Substitutions in a minibinder against an Alicyclobacillus YciI family protein

The target was a YciI family protein from Alicyclobacillus, possibly a single domain of it.

Target sequence: MKHVALLTEGTQPACEGIVEEHRKYLTELRLKGLLASSGPFQNVTGGLLIYNVADFDAALEIIRHDPIIESGCRHFELYTWANQD

Starting minibinder: GSEEEEEEEMTPREIAFLDRLVERAAAEGDLSDVRFSMLSPSDRQLIRQIVRRLRARAAGGGGEDDDEYISPASVAVVTAFLRFVAAEAAKKK

All structures and binding effects described here were predicted by computation, and none was measured.

The first trial made D43S and F84Y in the starting design. Binder D43, on helix 2, had hydrogen-bonded to target W81, while F84, on helix 3, lay against target K2, A36, S37, I50 and W81. The variant outperformed the start in silico and became the template, the best design so far. Y84 kept all those neighbors except K2. S43 only grazed the tryptophan, which gained a hydrogen bond from binder S42. Tyrosine may suit this partly polar patch, but neither substitution was tested alone.

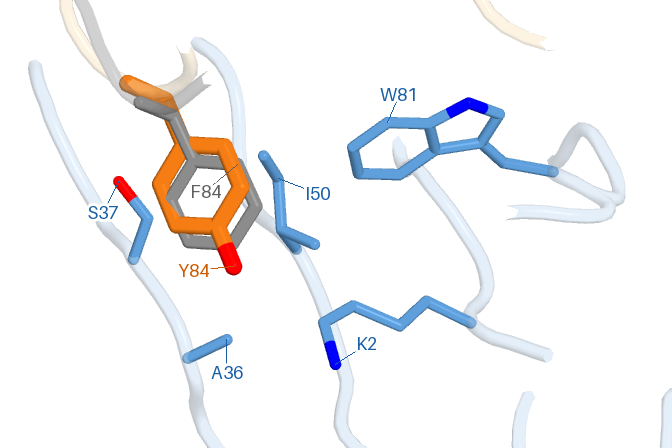
F84Y with target K2, A36, S37, I50 and W81, showing the old side chain in gray, the new one in orange and the target's residues in blue. These views use one predicted model apiece and draw its polar contacts as dashes; the discussion ignores those that don't recur across predictions.

Next came G1S at the binder's N-terminus and I15V in helix 1, where neither original residue had lasting contact with the target. By the model, the variant was about as likely to bind as the template, which was retained. Both new residues also stayed clear of the target, consistent with the lack of effect.

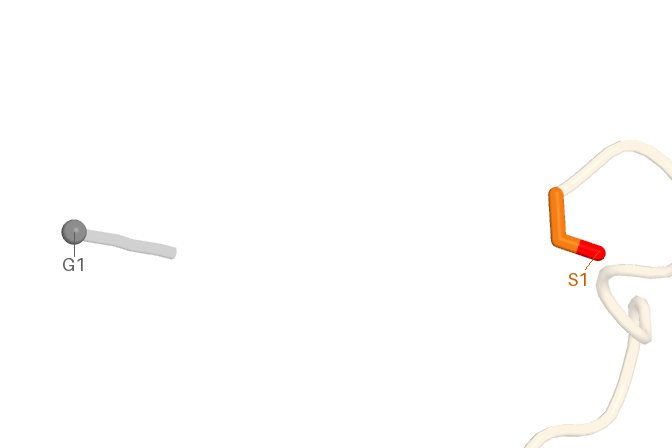
G1S, with the old binder laid onto the new pose and no target residue near enough to draw.

E28N and I50K followed. Binder E28 sat in helix 1, away from the interface, and I50 in helix 2 rested on target Y79. This pair underperformed badly in silico and was discarded. No reliable complex was predicted, so the new contacts were unknown. The lysine was the likelier cause, since it would bring a charge to a largely nonpolar surface.

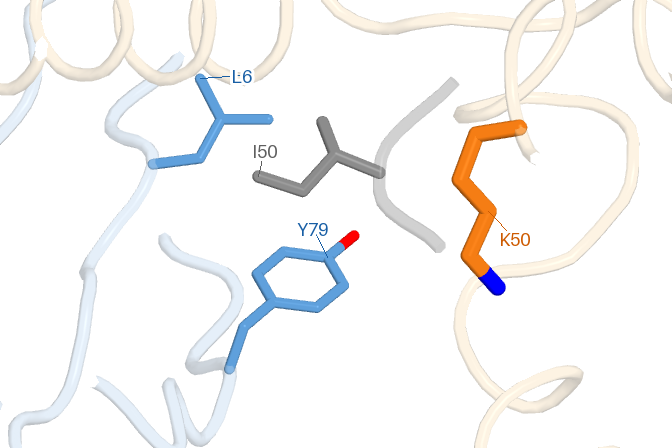
I50K with target L6 and Y79, the variant laid onto the template's pose.

The fourth trial combined S43A and Q49E in helix 2. Binder S43 had brushed target W81, and Q49 had lightly touched target Y79 and T80. In silico the result was level with the template, and neither substitution was kept. A43 remained marginal, while E49 settled against Y79. Both positions seemed peripheral enough to accept modest changes in polarity.

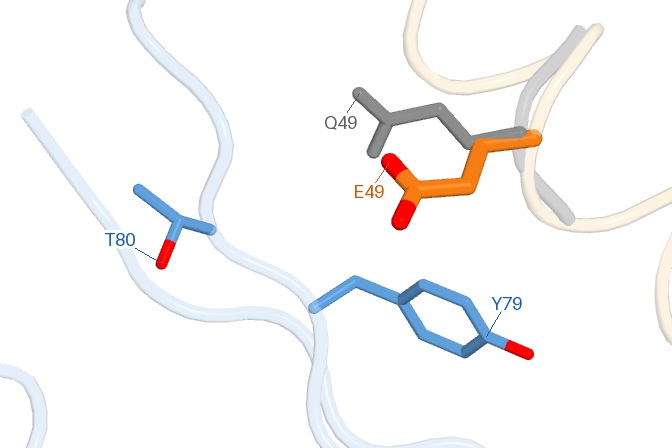
Q49E beside target Y79 and T80.

Y69E, in a binder loop, was paired with A87R in helix 3. Neither old side chain engaged the target consistently. The model found binding about equally likely, and the template stood. E69 stayed off the target and R87 just reached target S37, so the new charges probably remained mostly in solvent.

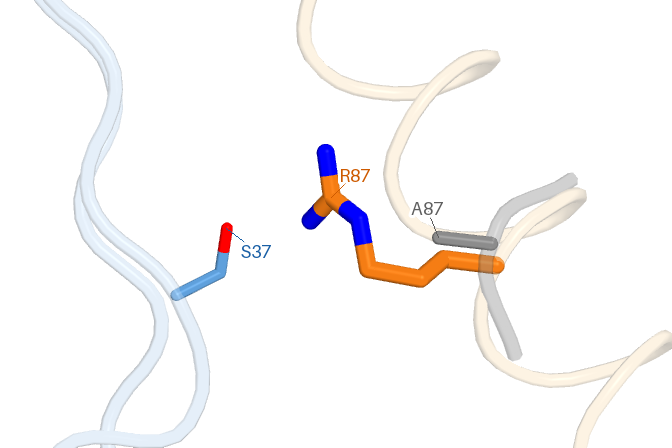
A87R near target S37.

The sixth trial made E28A and F81I. Binder E28 had no target partner, whereas F81 in helix 3 leaned on target W81. The variant matched the template in silico and was not adopted. A28 made no contact, and I81 still met the tryptophan. Binder Y84 picked up target K2, while S42 lost its hydrogen bond to target W81. Position 81 apparently did not need an aromatic ring, and the tolerance of A28 strengthened the case against I50K in the third trial.

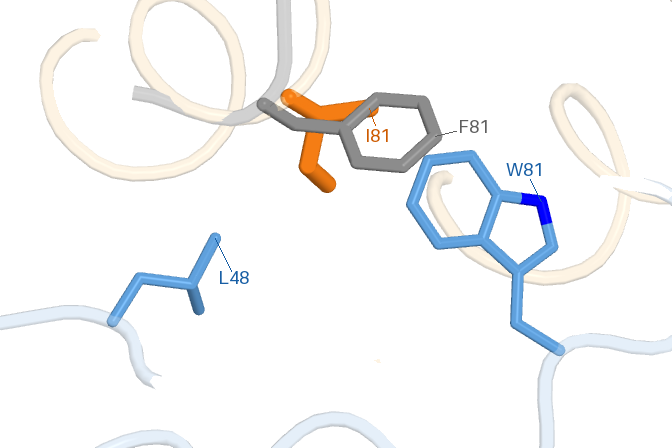
F81I with target L48 and W81.

L46F and R57Y both altered helix 2. Binder L46 had nestled against target Y79 and W81, and R57 had formed a salt bridge with target E77. By the model, this variant was far less likely to bind, and it was dropped. F46 kept both aromatic neighbors and added target V4, but Y57 had no stable partner. Binder S42 also lost its packing against target A82, and Y84 against target A36. The larger ring may have pushed the helices out of their seat, though the missing salt bridge could have contributed.

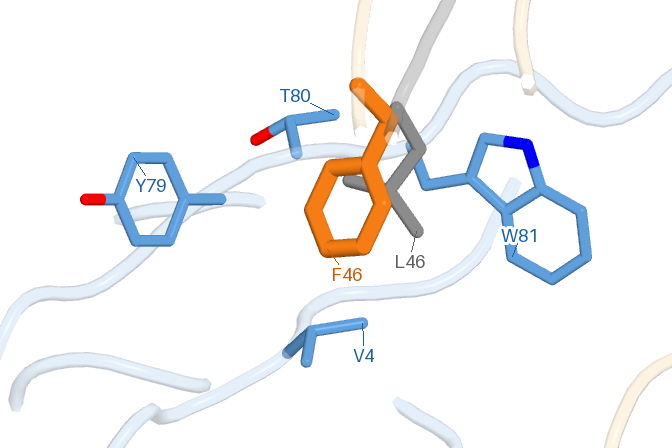
L46F among target V4, Y79, T80 and W81.

R53H and R57T replaced the two helix 2 arginines that each formed a salt bridge with target E77. Performance in silico was essentially unchanged, so the template stayed. H53 lay against E77, T57 fell out of contact, and binder S42 lost its hydrogen bond to target W81. The salt bridges appeared dispensable, perhaps because exposed ion pairs gain little over hydration. That pointed toward L46F as the costlier substitution in the previous trial.

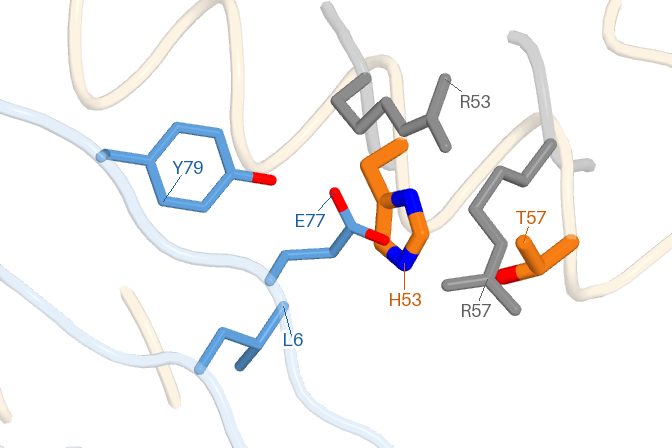
R53H and R57T with target L6, E77 and Y79.

The ninth trial introduced I50F and R83T. Binder I50 had rested on target Y79, and R83 in helix 3 had skimmed target Q42. The variant was neither more nor less likely to bind, by the model, and was set aside. F50 spread across target V4, L6, L48 and Y79, while T83 left the interface. Binder R53 reached target L6, R57 hydrogen-bonded to the backbone of target E9, and S43 took over from S42 in bonding to target W81. There was evidently room for a large nonpolar group at position 50, but the added contacts did not explain the flat result.

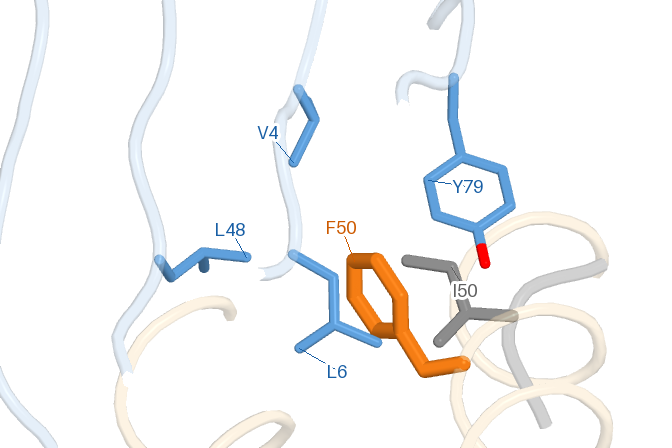
I50F with target V4, L6, L48 and Y79.

F81Y and R83H were then tried together in helix 3, where binder F81 contacted target W81 and R83 lay at the fringe near target Q42. The pair fell far below the template in silico and was rejected. The model could not place the binder with confidence. Since position 83 had accepted threonine, suspicion fell on Y81, whose hydroxyl might be hard to accommodate at a site that took nonpolar phenylalanine or isoleucine.

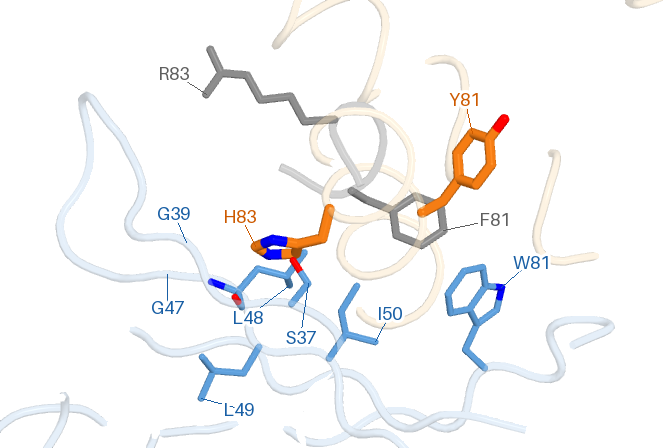
F81Y and R83H with target S37, G39, G47, L48, L49, I50 and W81, the variant laid onto the template's pose.

The eleventh trial made L46W and R53D. Binder L46 had sat against target Y79 and W81, and R53 had paired with target E77. Binding became much less likely, by the model, and the template was kept. W46 touched target V4, L48, Y79 and W81, and binder I50 gained target L6. D53 hydrogen-bonded to Y79 but put its negative charge close to E77. Charge repulsion, excess bulk at position 46 or both could have outweighed the new contacts.

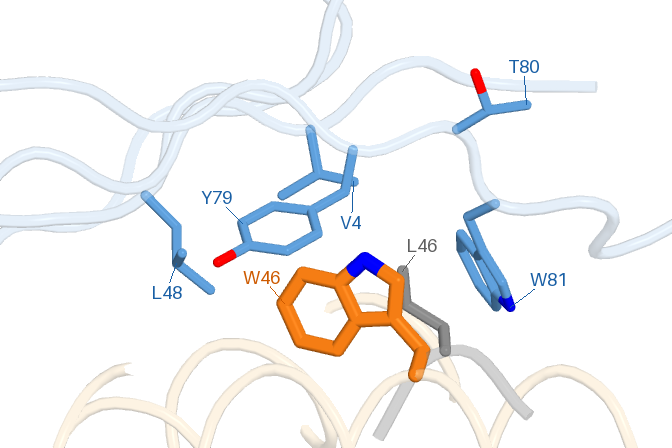
L46W with target V4, L48, Y79, T80 and W81.

S42T, L46Y and Y84T were made at once. Binder S42 had hydrogen-bonded to target W81 and the backbone of target A82, L46 had contacted target Y79 and W81, and Y84 had covered target A36, S37, I50 and W81. The combination underperformed severely in silico and went no further. It yielded no trustworthy bound structure. Threonine probably could not cover the patch left by Y84, and position 46 again carried an aromatic ring, but the three effects could not be separated.

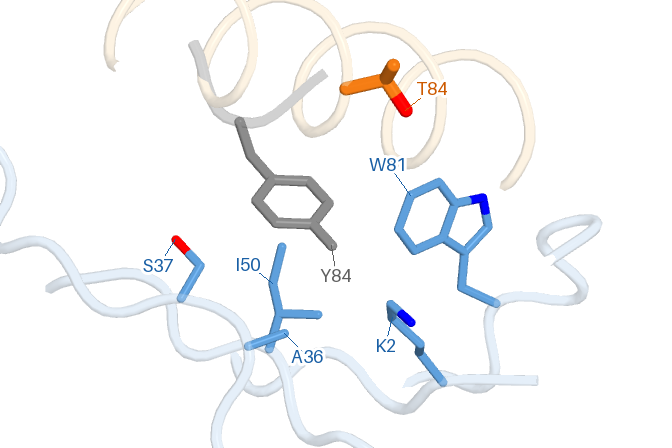
Y84T with target K2, A36, S37, I50 and W81, the variant laid onto the template's pose.

I50H and R53Y changed the helix 2 residues that met target Y79 and E77, respectively. The model rated this variant less likely to bind, and it was not carried forward. H50 contacted target L6 and Y79, and Y53 lay on target L6 and E77 with no salt bridge. As in the ninth trial, binder S43 replaced S42 in bonding to target W81, and R57 reached the backbone of target E9. A polar imidazole may have suited this surface less than isoleucine or phenylalanine did, although Y53 could share the blame.

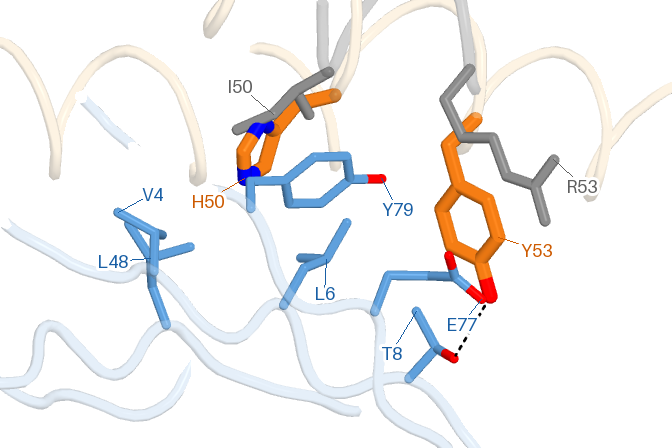
I50H and R53Y with target V4, L6, T8, L48, E77 and Y79.

The fourteenth trial made A73L and V85I in helix 3. Binder A73 had only grazed target V44, and V85 had no persistent target contact in the template. This variant outperformed the template in silico and replaced it. L73 extended to target T8 and F41, while I85 remained out of contact. The leucine plausibly helped by covering nonpolar surface beyond alanine's reach, though it was not tested alone.

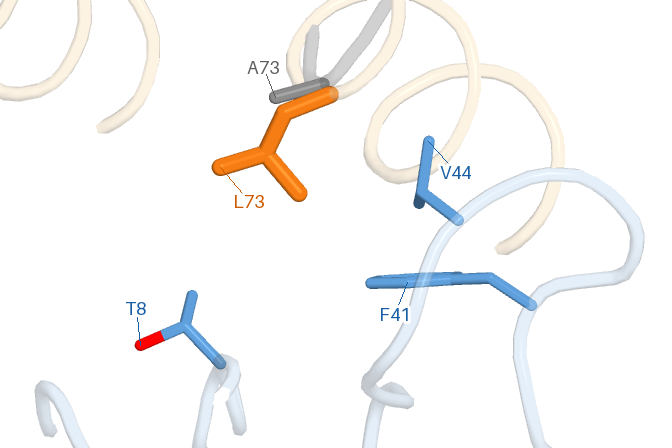
A73L with target T8, F41 and V44.

A26V and K92R came next. Binder A26 in helix 1 had no target partner, and K92 at the end of helix 3 hydrogen-bonded to the backbone of target D85. The variant was on a par with the template in silico and was not retained. Neither new residue held a contact, suggesting that the terminal hydrogen bond had contributed little.

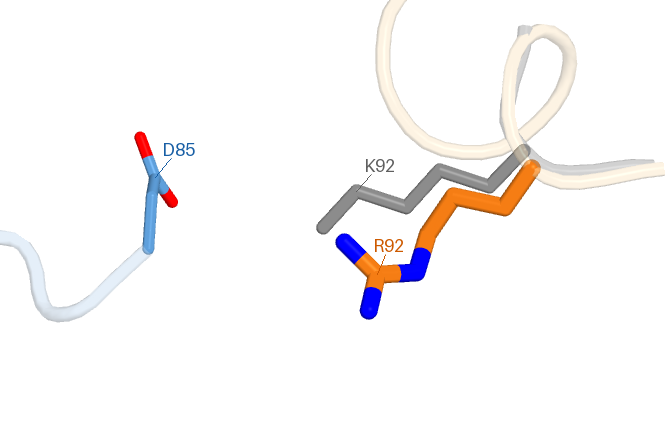
K92R near target D85.

The sixteenth trial combined L54Q, V77A and K92R. Binder L54 in helix 2 had touched target L6, V77 in helix 3 had lain against target L6 and F41, and K92 had bonded to the backbone of target D85. By the model, the variant was more likely to bind, and it became the template. Q54 hydrogen-bonded to target E77, A77 lightly touched target L6, F41 and L48, and R92 just brushed D85. Because K92R had shown no benefit in the previous pair, the gain probably came from the new hydrogen bond, from a smaller residue making room near binder L73, or from both.

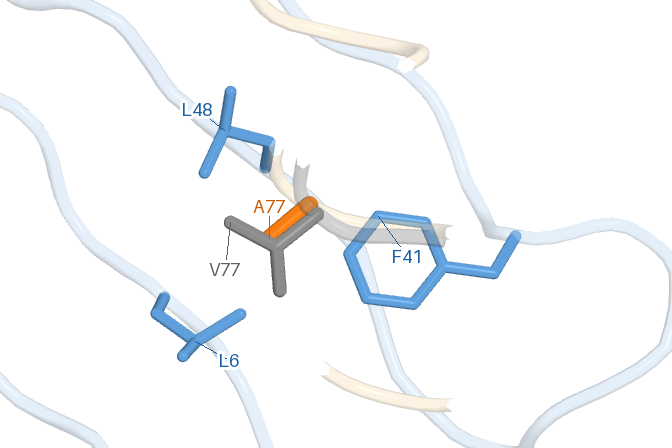
V77A with target L6, F41 and L48.

A77M, F81Y and R92T were then applied to helix 3. Binder A77 had been in light contact with target L6, F41 and L48, F81 had leaned on target W81, and R92 had skimmed target D85. The variant underperformed by a wide margin in silico and was discarded. M77 pressed on L6, Y81 hydrogen-bonded to W81, T92 made no contact, and binder A80 gained target F41. However, binder S42 lost its hydrogen bond and packing with target A82, and L46 lost target V4. Added bulk on helix 3 may have displaced helix 2. Both F81Y variants had now fared poorly, though each carried other substitutions.

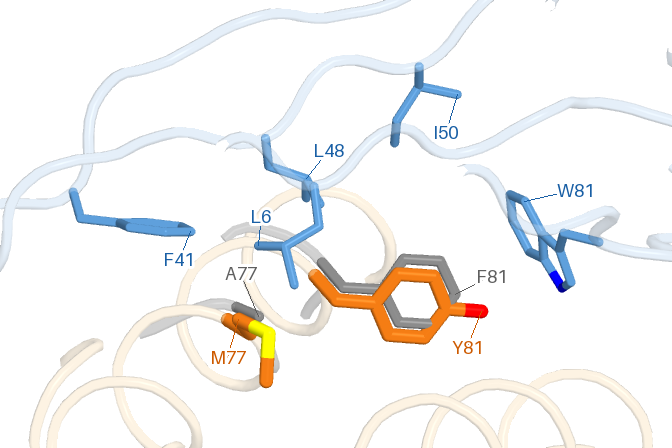
F81Y and A77M with target L6, F41, L48, I50 and W81.

The eighteenth trial made G1S and S40A, both in binder loops. G1 had no target contact, and S40 had only brushed target D85. The variant outperformed the template in silico and was adopted. Neither new residue engaged the target steadily, so the contacts did not explain the gain. G1S had shown no benefit alongside I15V, which tentatively implicated S40A.

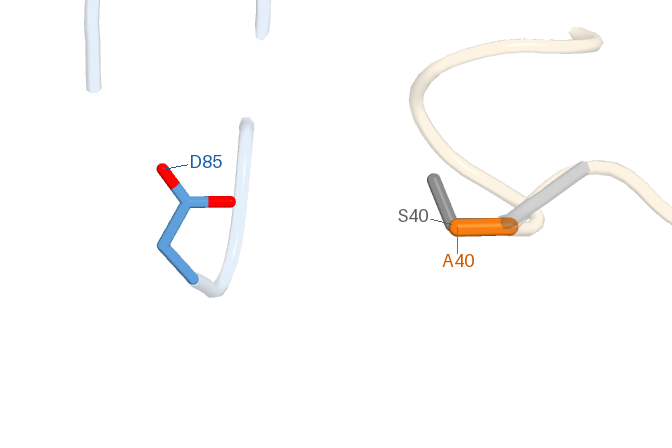
S40A near target D85.

That variant was the best overall. It carried G1S, S40A, D43S, L54Q, A73L, V77A, F84Y, V85I and K92R, had a confidently predicted interface, and was far more likely to bind than the start, by the model.

Final minibinder: SSEEEEEEEMTPREIAFLDRLVERAAAEGDLSDVRFSMLAPSSRQLIRQIVRRQRARAAGGGGEDDDEYISPLSVAAVTAFLRYIAAEAAKRK

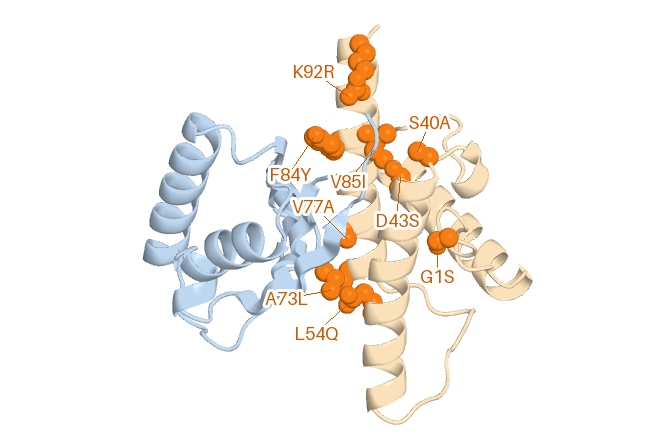
The whole final complex, with the target in pale blue, the binder in pale orange and the side chains that differ from the start as orange spheres.

The predictions favored two helices laid across the target's largely nonpolar strand surface. On binder helix 2, they favored serine at 42, hydrogen-bonding to target W81 and the A82 backbone, leucine at 46 against target V4, Y79 and W81, and a nonpolar isoleucine or phenylalanine at 50 over target Y79. Binder Q54 and R57 supplied polar partners for target E77, with R53 alongside, although the arginines proved replaceable. On binder helix 3, the favored pattern was leucine at 73 against target L6, T8 and F41, small alanines at 76, 77 and 80 near target F41 and L48, phenylalanine or isoleucine at 81 against target W81, and tyrosine at 84 over target A36, S37, I50 and W81.

The predictions disfavored binder variants with an aromatic residue at 46, lysine or histidine at 50, aspartate at 53 beside target E77, methionine at 77, tyrosine at 81 or threonine at 84. Each of these was seen only together with other substitutions, and the warnings at 46 and 81 had the most repeated support. Side chains that fitted the available space and matched its polarity appeared to matter more than added contacts.